The target was a DUF86 domain-containing protein.

Target sequence: MIDRERILSRIDHLQQYLRDLSTIVPPTFEAYQGVEKRRACERLLQLAIEAMTDICGILVAGSRLGLPAEALDMFEKLREAAVITPETVTTLRRMRGFRNILVHEYTQVDDQIVYHIASERLGDFEVFIREVLEHLADP

Starting minibinder sequence: QRYDSRRRPTPYMPRMRAVEARFEELLAAGDDAATLAFARRVAGSRSRGIRQYLEFLLSPYADSNPDLREIVRALQ

In silico complex, binder last:
Amino acid sequence: MIDRERILSRIDHLQQYLRDLSTIVPPTFEAYQGVEKRRACERLLQLAIEAMTDICGILVAGSRLGLPAEALDMFEKLREAAVITPETVTTLRRMRGFRNILVHEYTQVDDQIVYHIASERLGDFEVFIREVLEHLADP
Amino acid sequence: QRYDSRRRPTPYMPRMRAVEARFEELLAAGDDAATLAFARRVAGSRSRGIRQYLEFLLSPYADSNPDLREIVRALQ
């Protein structure tokens, strides 16, 4: 059984993170140089990616997708069940990789990629949200 | 409302868009050798931002493509 209330709560949090990002991301990279904006954008992006991952996990656990299979990640399970599109699987894998870049202690994150994602790719999260909401509406 | 309210891109955003566009074009063509050669050229960029964006673009393919996986690991 899908826990709709938990998914909708996570979507509300994700949407709030996106609104906060949209508010604080400045119009130029030069204005992005302050430590407060950099740290806030990095943290908000991490939280947004974690919310997407949580939503995916709740969907997999609540769906009749069979027993957990170690060979498939949860994004692929959702694609096979037509919950999300193949394009959204690519997005989720990229964002998971980006989250690993943000938290990976061996790599210094270049501010330009963080600014690029925060200024140009927030729509990827909106596409994900739309696909999940459409799935919940179509029992 | 409209999400496209950005004002001006940074000097590196046109390069990031160009890298993505070329990568997607090569993937759509199915030319594995050209895709790999392109990824290797971009991985040699002096720009850390461009190298990290390449890692971002390649990450979905690293699990199933050993040559791309090697590039991703070298970028880290």

All structures and binding effects described here were predicted rather than measured, and may be mistaken.

## Trial 1: L57R

Leu57, in the binder's third helix, made a backbone hydrogen bond to the target's Arg94. Replacing it with arginine was predicted to diminish binding greatly, and the starting design remained the current lead. The variant could not be placed reliably on the target. A backbone bond needs no particular side chain, so the likelier problem was a new positive charge beside Arg94.

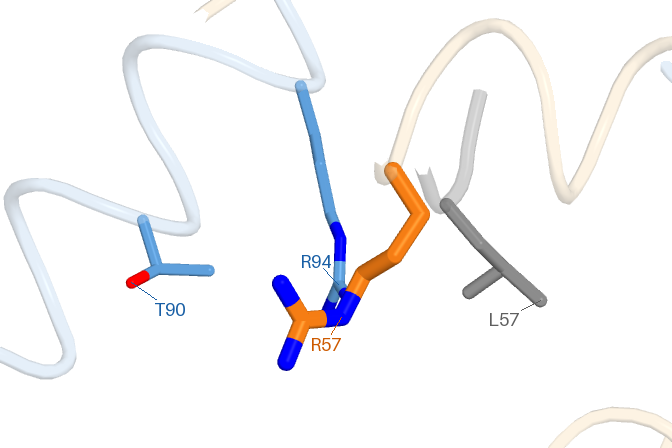
L57R laid onto the earlier design's pose near target Thr90 and Arg94, with the old side chain gray, the new one orange and target residues blue. The close-ups each come from a single predicted structure, whose polar contacts are dashed; the text counts only contacts that most of the models share.

## Trial 2: Y12H and G49H

Histidine replaced both Tyr12, which lay in the first helix against the target's Gln112, and Gly49, whose backbone in the third helix hydrogen-bonded to the target's Asp110. Computed binding went down sharply, and the pair was dropped. No dependable arrangement of the complex emerged. A ring in place of glycine may have crowded Asp110, but the effects of the two edits could not be separated.

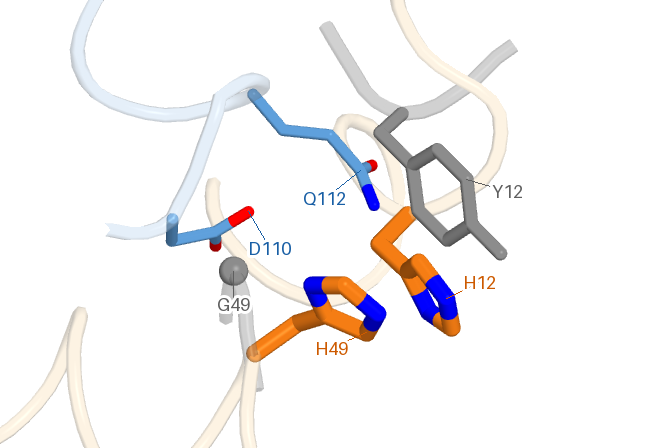
G49H and Y12H with target Asp110 and Gln112.

## Trial 3: Q52S

Gln52, in the third helix, hydrogen-bonded to the target backbone at Gln108 and Asp110 and rested against Val109 and Ile113. With serine there, the modelled interaction became far weaker, and the edit was not kept. The binder's placement became uncertain. Serine is also polar, but was probably too short to reach that stretch of backbone.

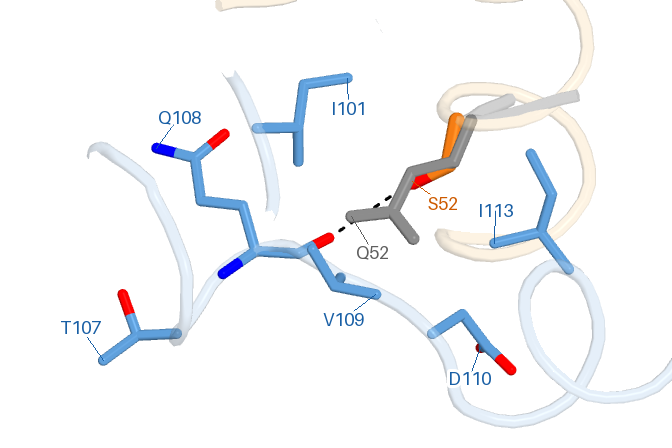
Q52S beside target Gln108, Val109, Asp110 and Ile113.

## Trial 4: R7F

Arg7, in the loop preceding the binder's first helix, had no consistent contact with the target. Phenylalanine at this position brought a predicted gain, and the variant became the current lead. The ring settled against the target's Pro27 and Ser119, while binder Tyr12 picked up a contact with target Phe29. Aromatic rings pair well with proline, and this one likely gave the loop an anchor.

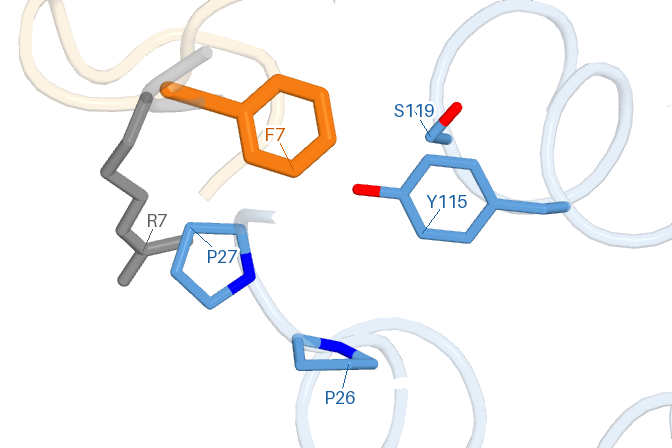
R7F with target Pro26, Pro27, Tyr115 and Ser119.

## Trial 5: G49S

This edit added a small polar side chain at Gly49, where the binder's backbone bonded to the target's Asp110. It was predicted to impair binding and was set aside. Ser49 formed hydrogen bonds with target Asp110 and Gln112, and binder Gln52 reached target Ile101, but binder Phe56 lost touch with target Met95. Making room for serine may have shifted the helix at a cost that the new bonds did not repay.

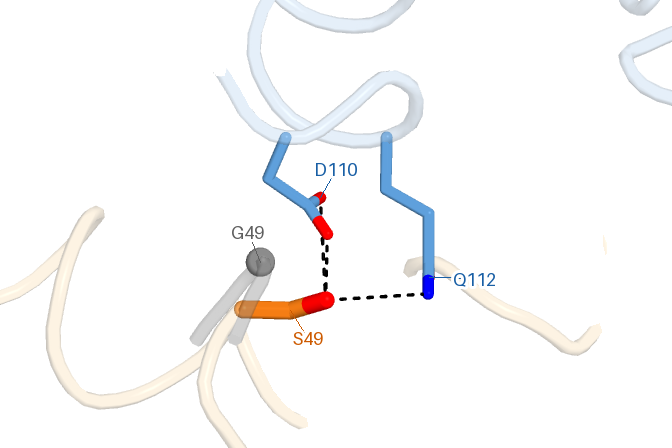
G49S next to target Asp110 and Gln112.

## Trial 6: F56D

Phe56 projected from the third helix into a patch formed by the target's Arg94, Met95, Phe98, Ile117 and Arg121. Exchanging it for aspartate caused a large predicted loss, leaving the current lead in place. No trustworthy bound structure was obtained. Although aspartate might pair with the arginines, a short, charged group was presumably a poor substitute for a ring covering the hydrophobic residues between them.

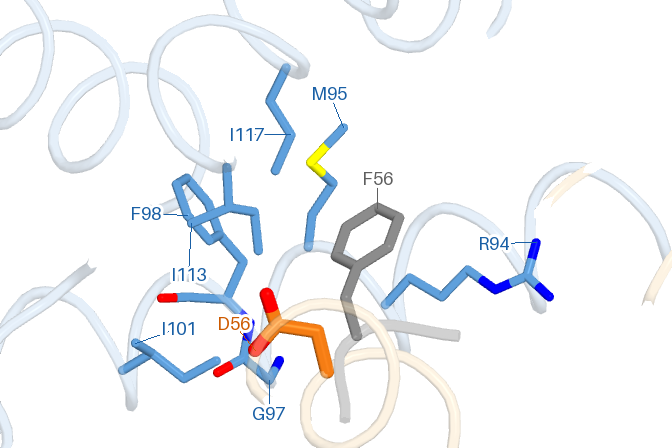
F56D overlaid on the earlier design's pose, among target Arg94, Met95, Phe98 and Ile117.

## Trial 7: R2N and Q52S

Arg2, near the binder's amino terminus, only grazed the target's Glu120. It became asparagine, while serine again replaced Gln52, the partner of the target backbone at Gln108 and Asp110. Computed binding fell steeply, and neither edit was retained. The complex had no well-defined geometry. Q52S alone had done similar harm to the starting design, so it probably sufficed here, and the effect of R2N remained unknown.

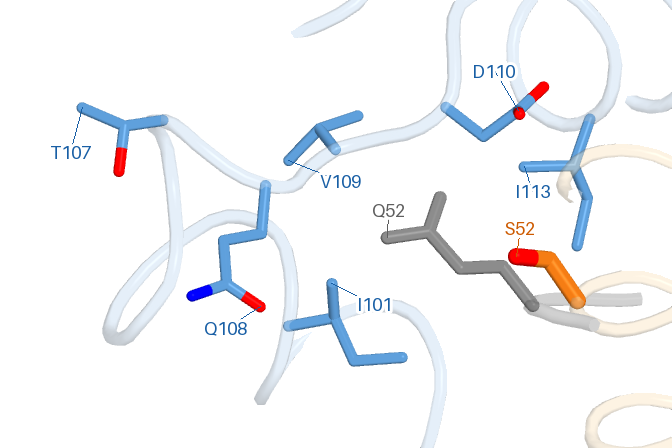
Q52S facing the target loop from Thr107 to Asp110.

## Trial 8: S59V

Ser59, late in the third helix, lay at the fringe of the target's Arg93 and Arg94. Valine was predicted to boost binding, and S59V joined R7F in the current lead. Val59 merely brushed Arg93, so the contacts did not explain the gain. One possibility was that it steadied the binder near Pro60, which did lie against the target.

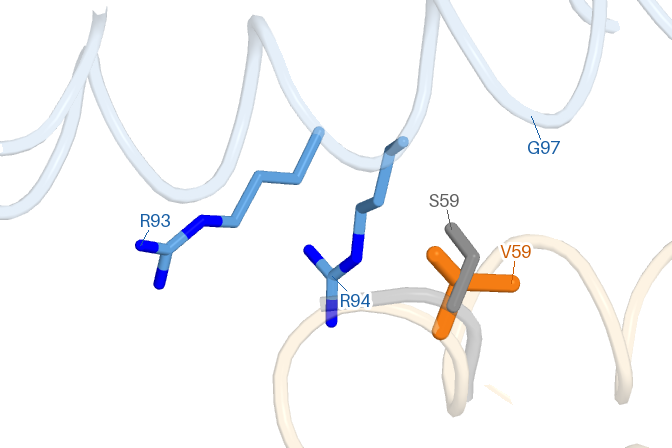
S59V near target Arg93, Arg94 and Gly97.

## Trial 9: G49D and Q52K

Two charges entered the third helix: aspartate for Gly49, which bonded to target Asp110, and lysine for Gln52, which held the backbone of the same target loop. The modelled interaction got much weaker, and both were discarded. The binder no longer took up a clear position. Asp49 may have repelled Asp110, and lysine cannot both donate and accept hydrogen bonds as glutamine does; either could have been responsible.

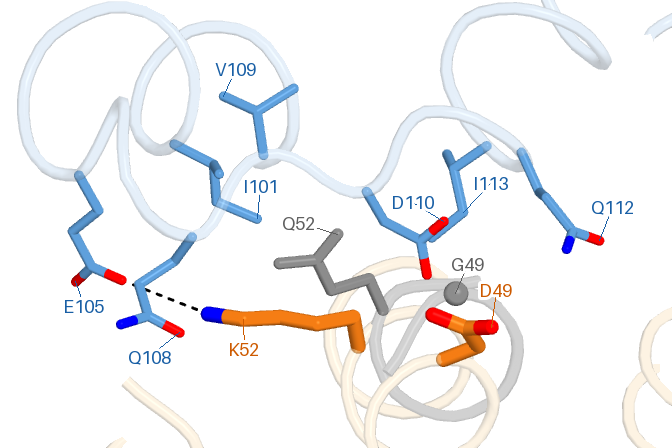
G49D and Q52K with target Gln108, Val109, Asp110 and Gln112.

## Trial 10: Y12T and P14L

In the first helix, threonine replaced Tyr12, which touched the target's Phe29 and Gln112, and leucine replaced Pro14, which had no lasting target contact. Computed binding rose substantially, and both edits passed into the current lead. Thr12 kept only the contact with Gln112, and Leu14 stayed off the target, yet binder Phe7 now lay along target Val25, Pro26 and Pro27. A smaller residue at position 12 may have let the loop settle closer, or removing proline may have regularized the helix. Neither edit was tested alone.

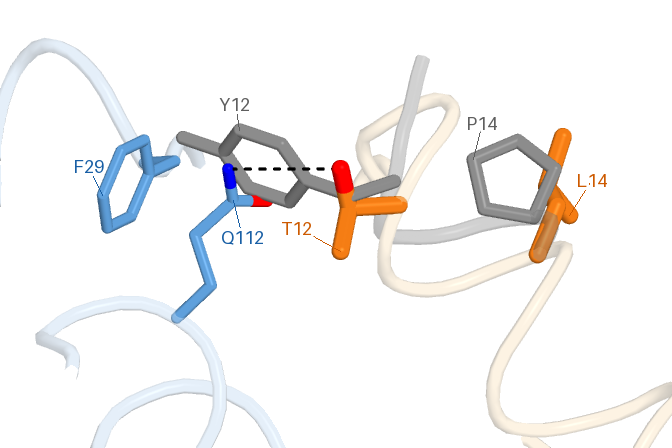
Y12T and P14L with target Phe29 and Gln112.

## Trial 11: E55Y

Glu55, in the third helix, leaned on the target's Ile101. Tyrosine in its place left predicted binding about the same and was not adopted. The ring touched target Gly97 as well as Ile101, and binder Gln52 also met Ile101. The extra contact apparently added little, perhaps because this site remained partly exposed to water.

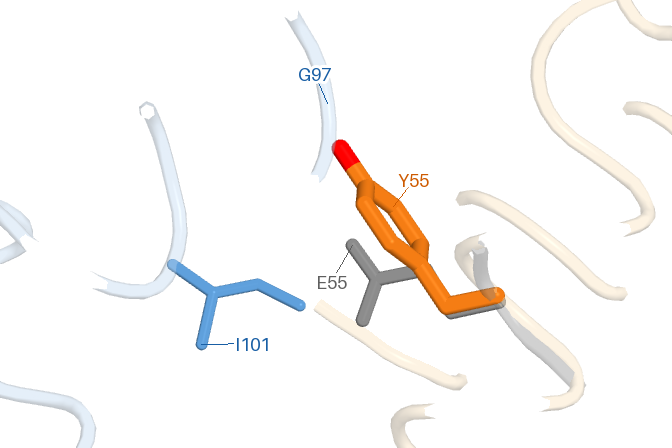
E55Y beside target Gly97 and Ile101.

## Trial 12: T12V and E55M

Valine replaced Thr12, which touched target Gln112, and methionine replaced Glu55, which touched target Ile101. The modelled interaction was essentially unchanged, so the current lead stood. Each new side chain kept its predecessor's partner. Unless the effects cancelled, neither contact seemed to depend on a polar group or to profit from a more hydrophobic one.

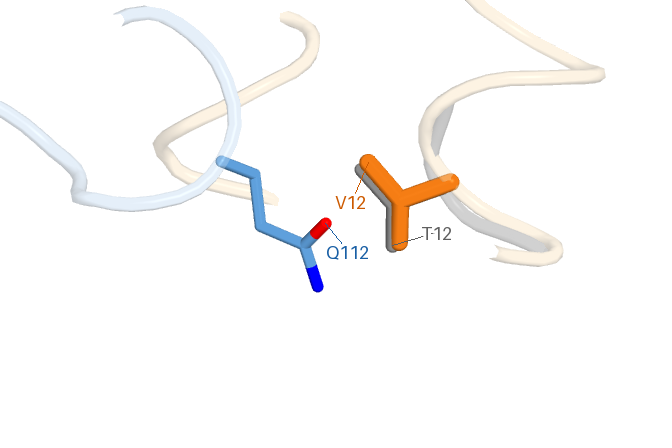
T12V against target Gln112.

## Trial 13: F56D

Aspartate was tried again at Phe56, which in the current lead still sat among the target's Arg94, Met95, Phe98, Ile117 and Arg121. The predicted loss was again severe, and phenylalanine stayed. The variant had no convincing fit to the target, suggesting that the gains made elsewhere could not replace this hydrophobic anchor.

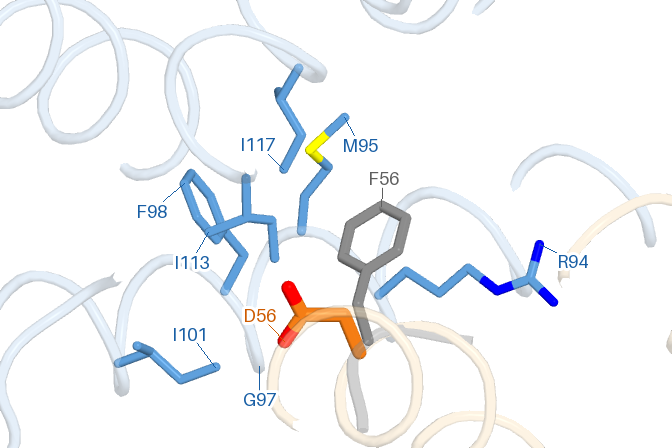
F56D superimposed on the earlier design's pose, with target Arg94, Met95, Phe98 and Ile117.

## Trial 14: T12I

Thr12, next to the target's Gln112, was changed to isoleucine. Computed binding held about level, and threonine was retained. Ile12 touched the same glutamine and found no further partner. Both side chains branch close to the backbone, and they probably presented a similar surface to the target.

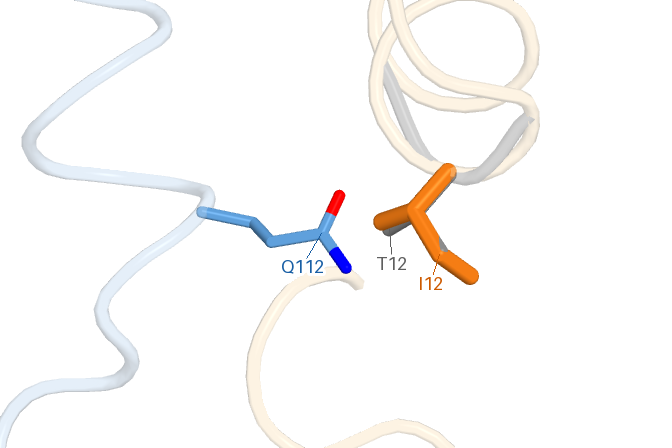
T12I alongside target Gln112.

## Trial 15: T12K

The same Thr12, resting on target Gln112, was next replaced with lysine. The modelled interaction got weaker, and the edit was left behind. Lys12 kept that contact and formed a salt bridge with target Asp110, but binder Arg48 lost its contact with Asp110, and binder Glu55 parted from target Ile101. Lysine may have competed with Arg48 for the same acid, disturbing more than it added.

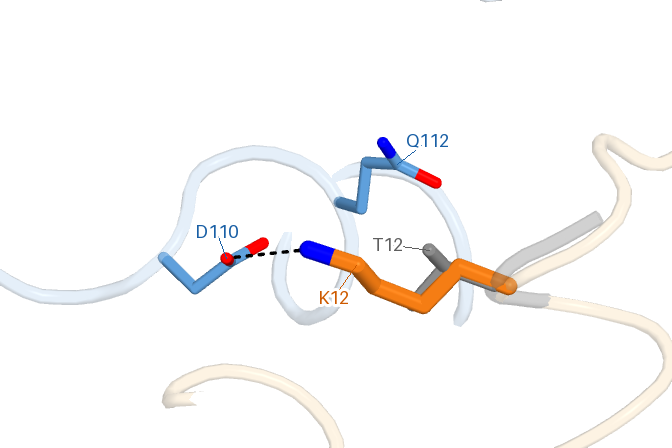
T12K with target Asp110 and Gln112.

## Trial 16: R8P and L68I

Proline replaced Arg8, a loop residue whose backbone hydrogen-bonded to that of the target's Pro27. Isoleucine also replaced Leu68, in the fourth helix, which made no regular target contact. Together they were predicted to diminish binding, and neither was carried forward. Pro8 only skimmed Pro27, and Ile68 remained off the interface. Proline has no amide hydrogen to donate, which plausibly explained the loss, although an effect of L68I on the fold could not be excluded.

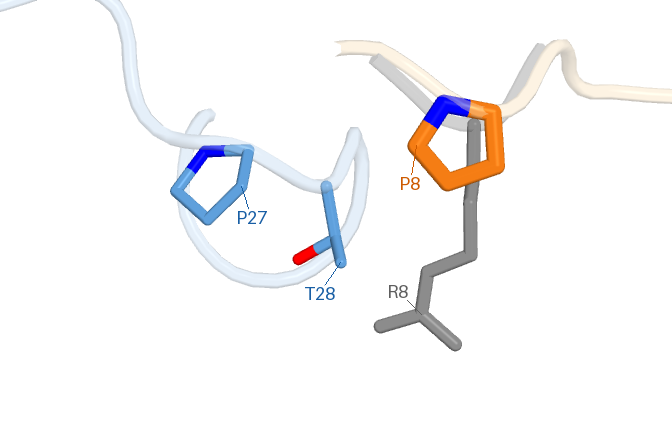
R8P near target Pro27 and Thr28.

## Trial 17: F7Y

Phe7 lay against the target's Val25, Pro26, Pro27 and Ser119. Changing it to tyrosine produced no clear predicted gain or loss, and the current lead kept phenylalanine. Tyr7 met the same residues, implying that the ring did the work and the hydroxyl was simply tolerated.

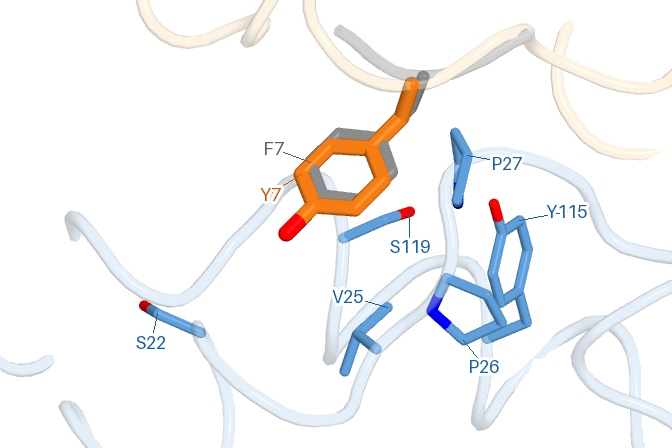
F7Y among target Val25, Pro26, Pro27 and Ser119.

## Trial 18: T12V

Valine alone replaced Thr12, the neighbor of target Gln112. Computed binding scarcely moved, and the edit was not taken up. Val12 preserved the contact. Since valine resembles threonine in shape but lacks its hydroxyl, that group appeared to be dispensable.

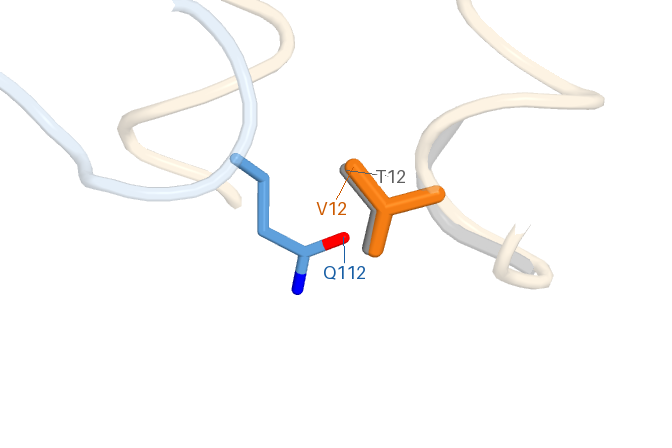
T12V next to target Gln112.

## The resulting design

The best design overall was the one from trial 10, carrying R7F, Y12T, P14L and S59V. Its modelled interaction was far stronger than that of the start, and its interface was predicted with confidence.

Final sequence: QRYDSRFRPTPTMLRMRAVEARFEELLAAGDDAATLAFARRVAGSRSRGIRQYLEFLLVPYADSNPDLREIVRALQ

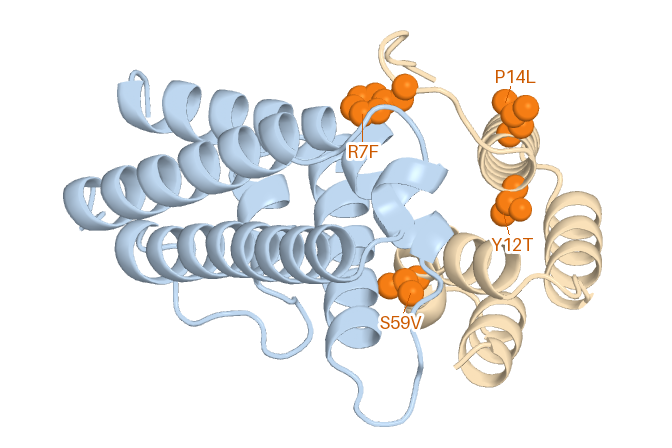
The whole final complex, with the target pale blue, the binder pale orange and side chains that differ from the start as orange spheres.

## What the predictions favored

The predictions favored a binder anchored through its third helix. Position 56 called for a large hydrophobic side chain, here phenylalanine, against the target's Met95, Phe98 and Ile117. Position 52 suited glutamine, long enough to hydrogen-bond to the target backbone at Gln108 and Asp110, and position 49 did best as glycine. Valine was preferred to serine at 59. In the first helix, Met13 and Met16 lay against the target around His116, while Arg17 and Glu20 formed salt bridges with target Glu120 and Arg121, though no edit tested these positions.

The binder's loop was best served by an aromatic ring at position 7, along target Val25 to Pro27, and probably by a backbone amide able to donate a hydrogen bond at 8. Threonine, valine and isoleucine served about equally at 12, with leucine at 14, and position 55 accepted glutamate, tyrosine or methionine.

The predictions argued against aspartate at 56, arginine at 57, serine at 49 or 52 and lysine at 12 and, less directly, against proline at 8. New hydrogen bonds or a salt bridge to the target's Asp110 did not improve computed binding when existing contacts were lost along the way.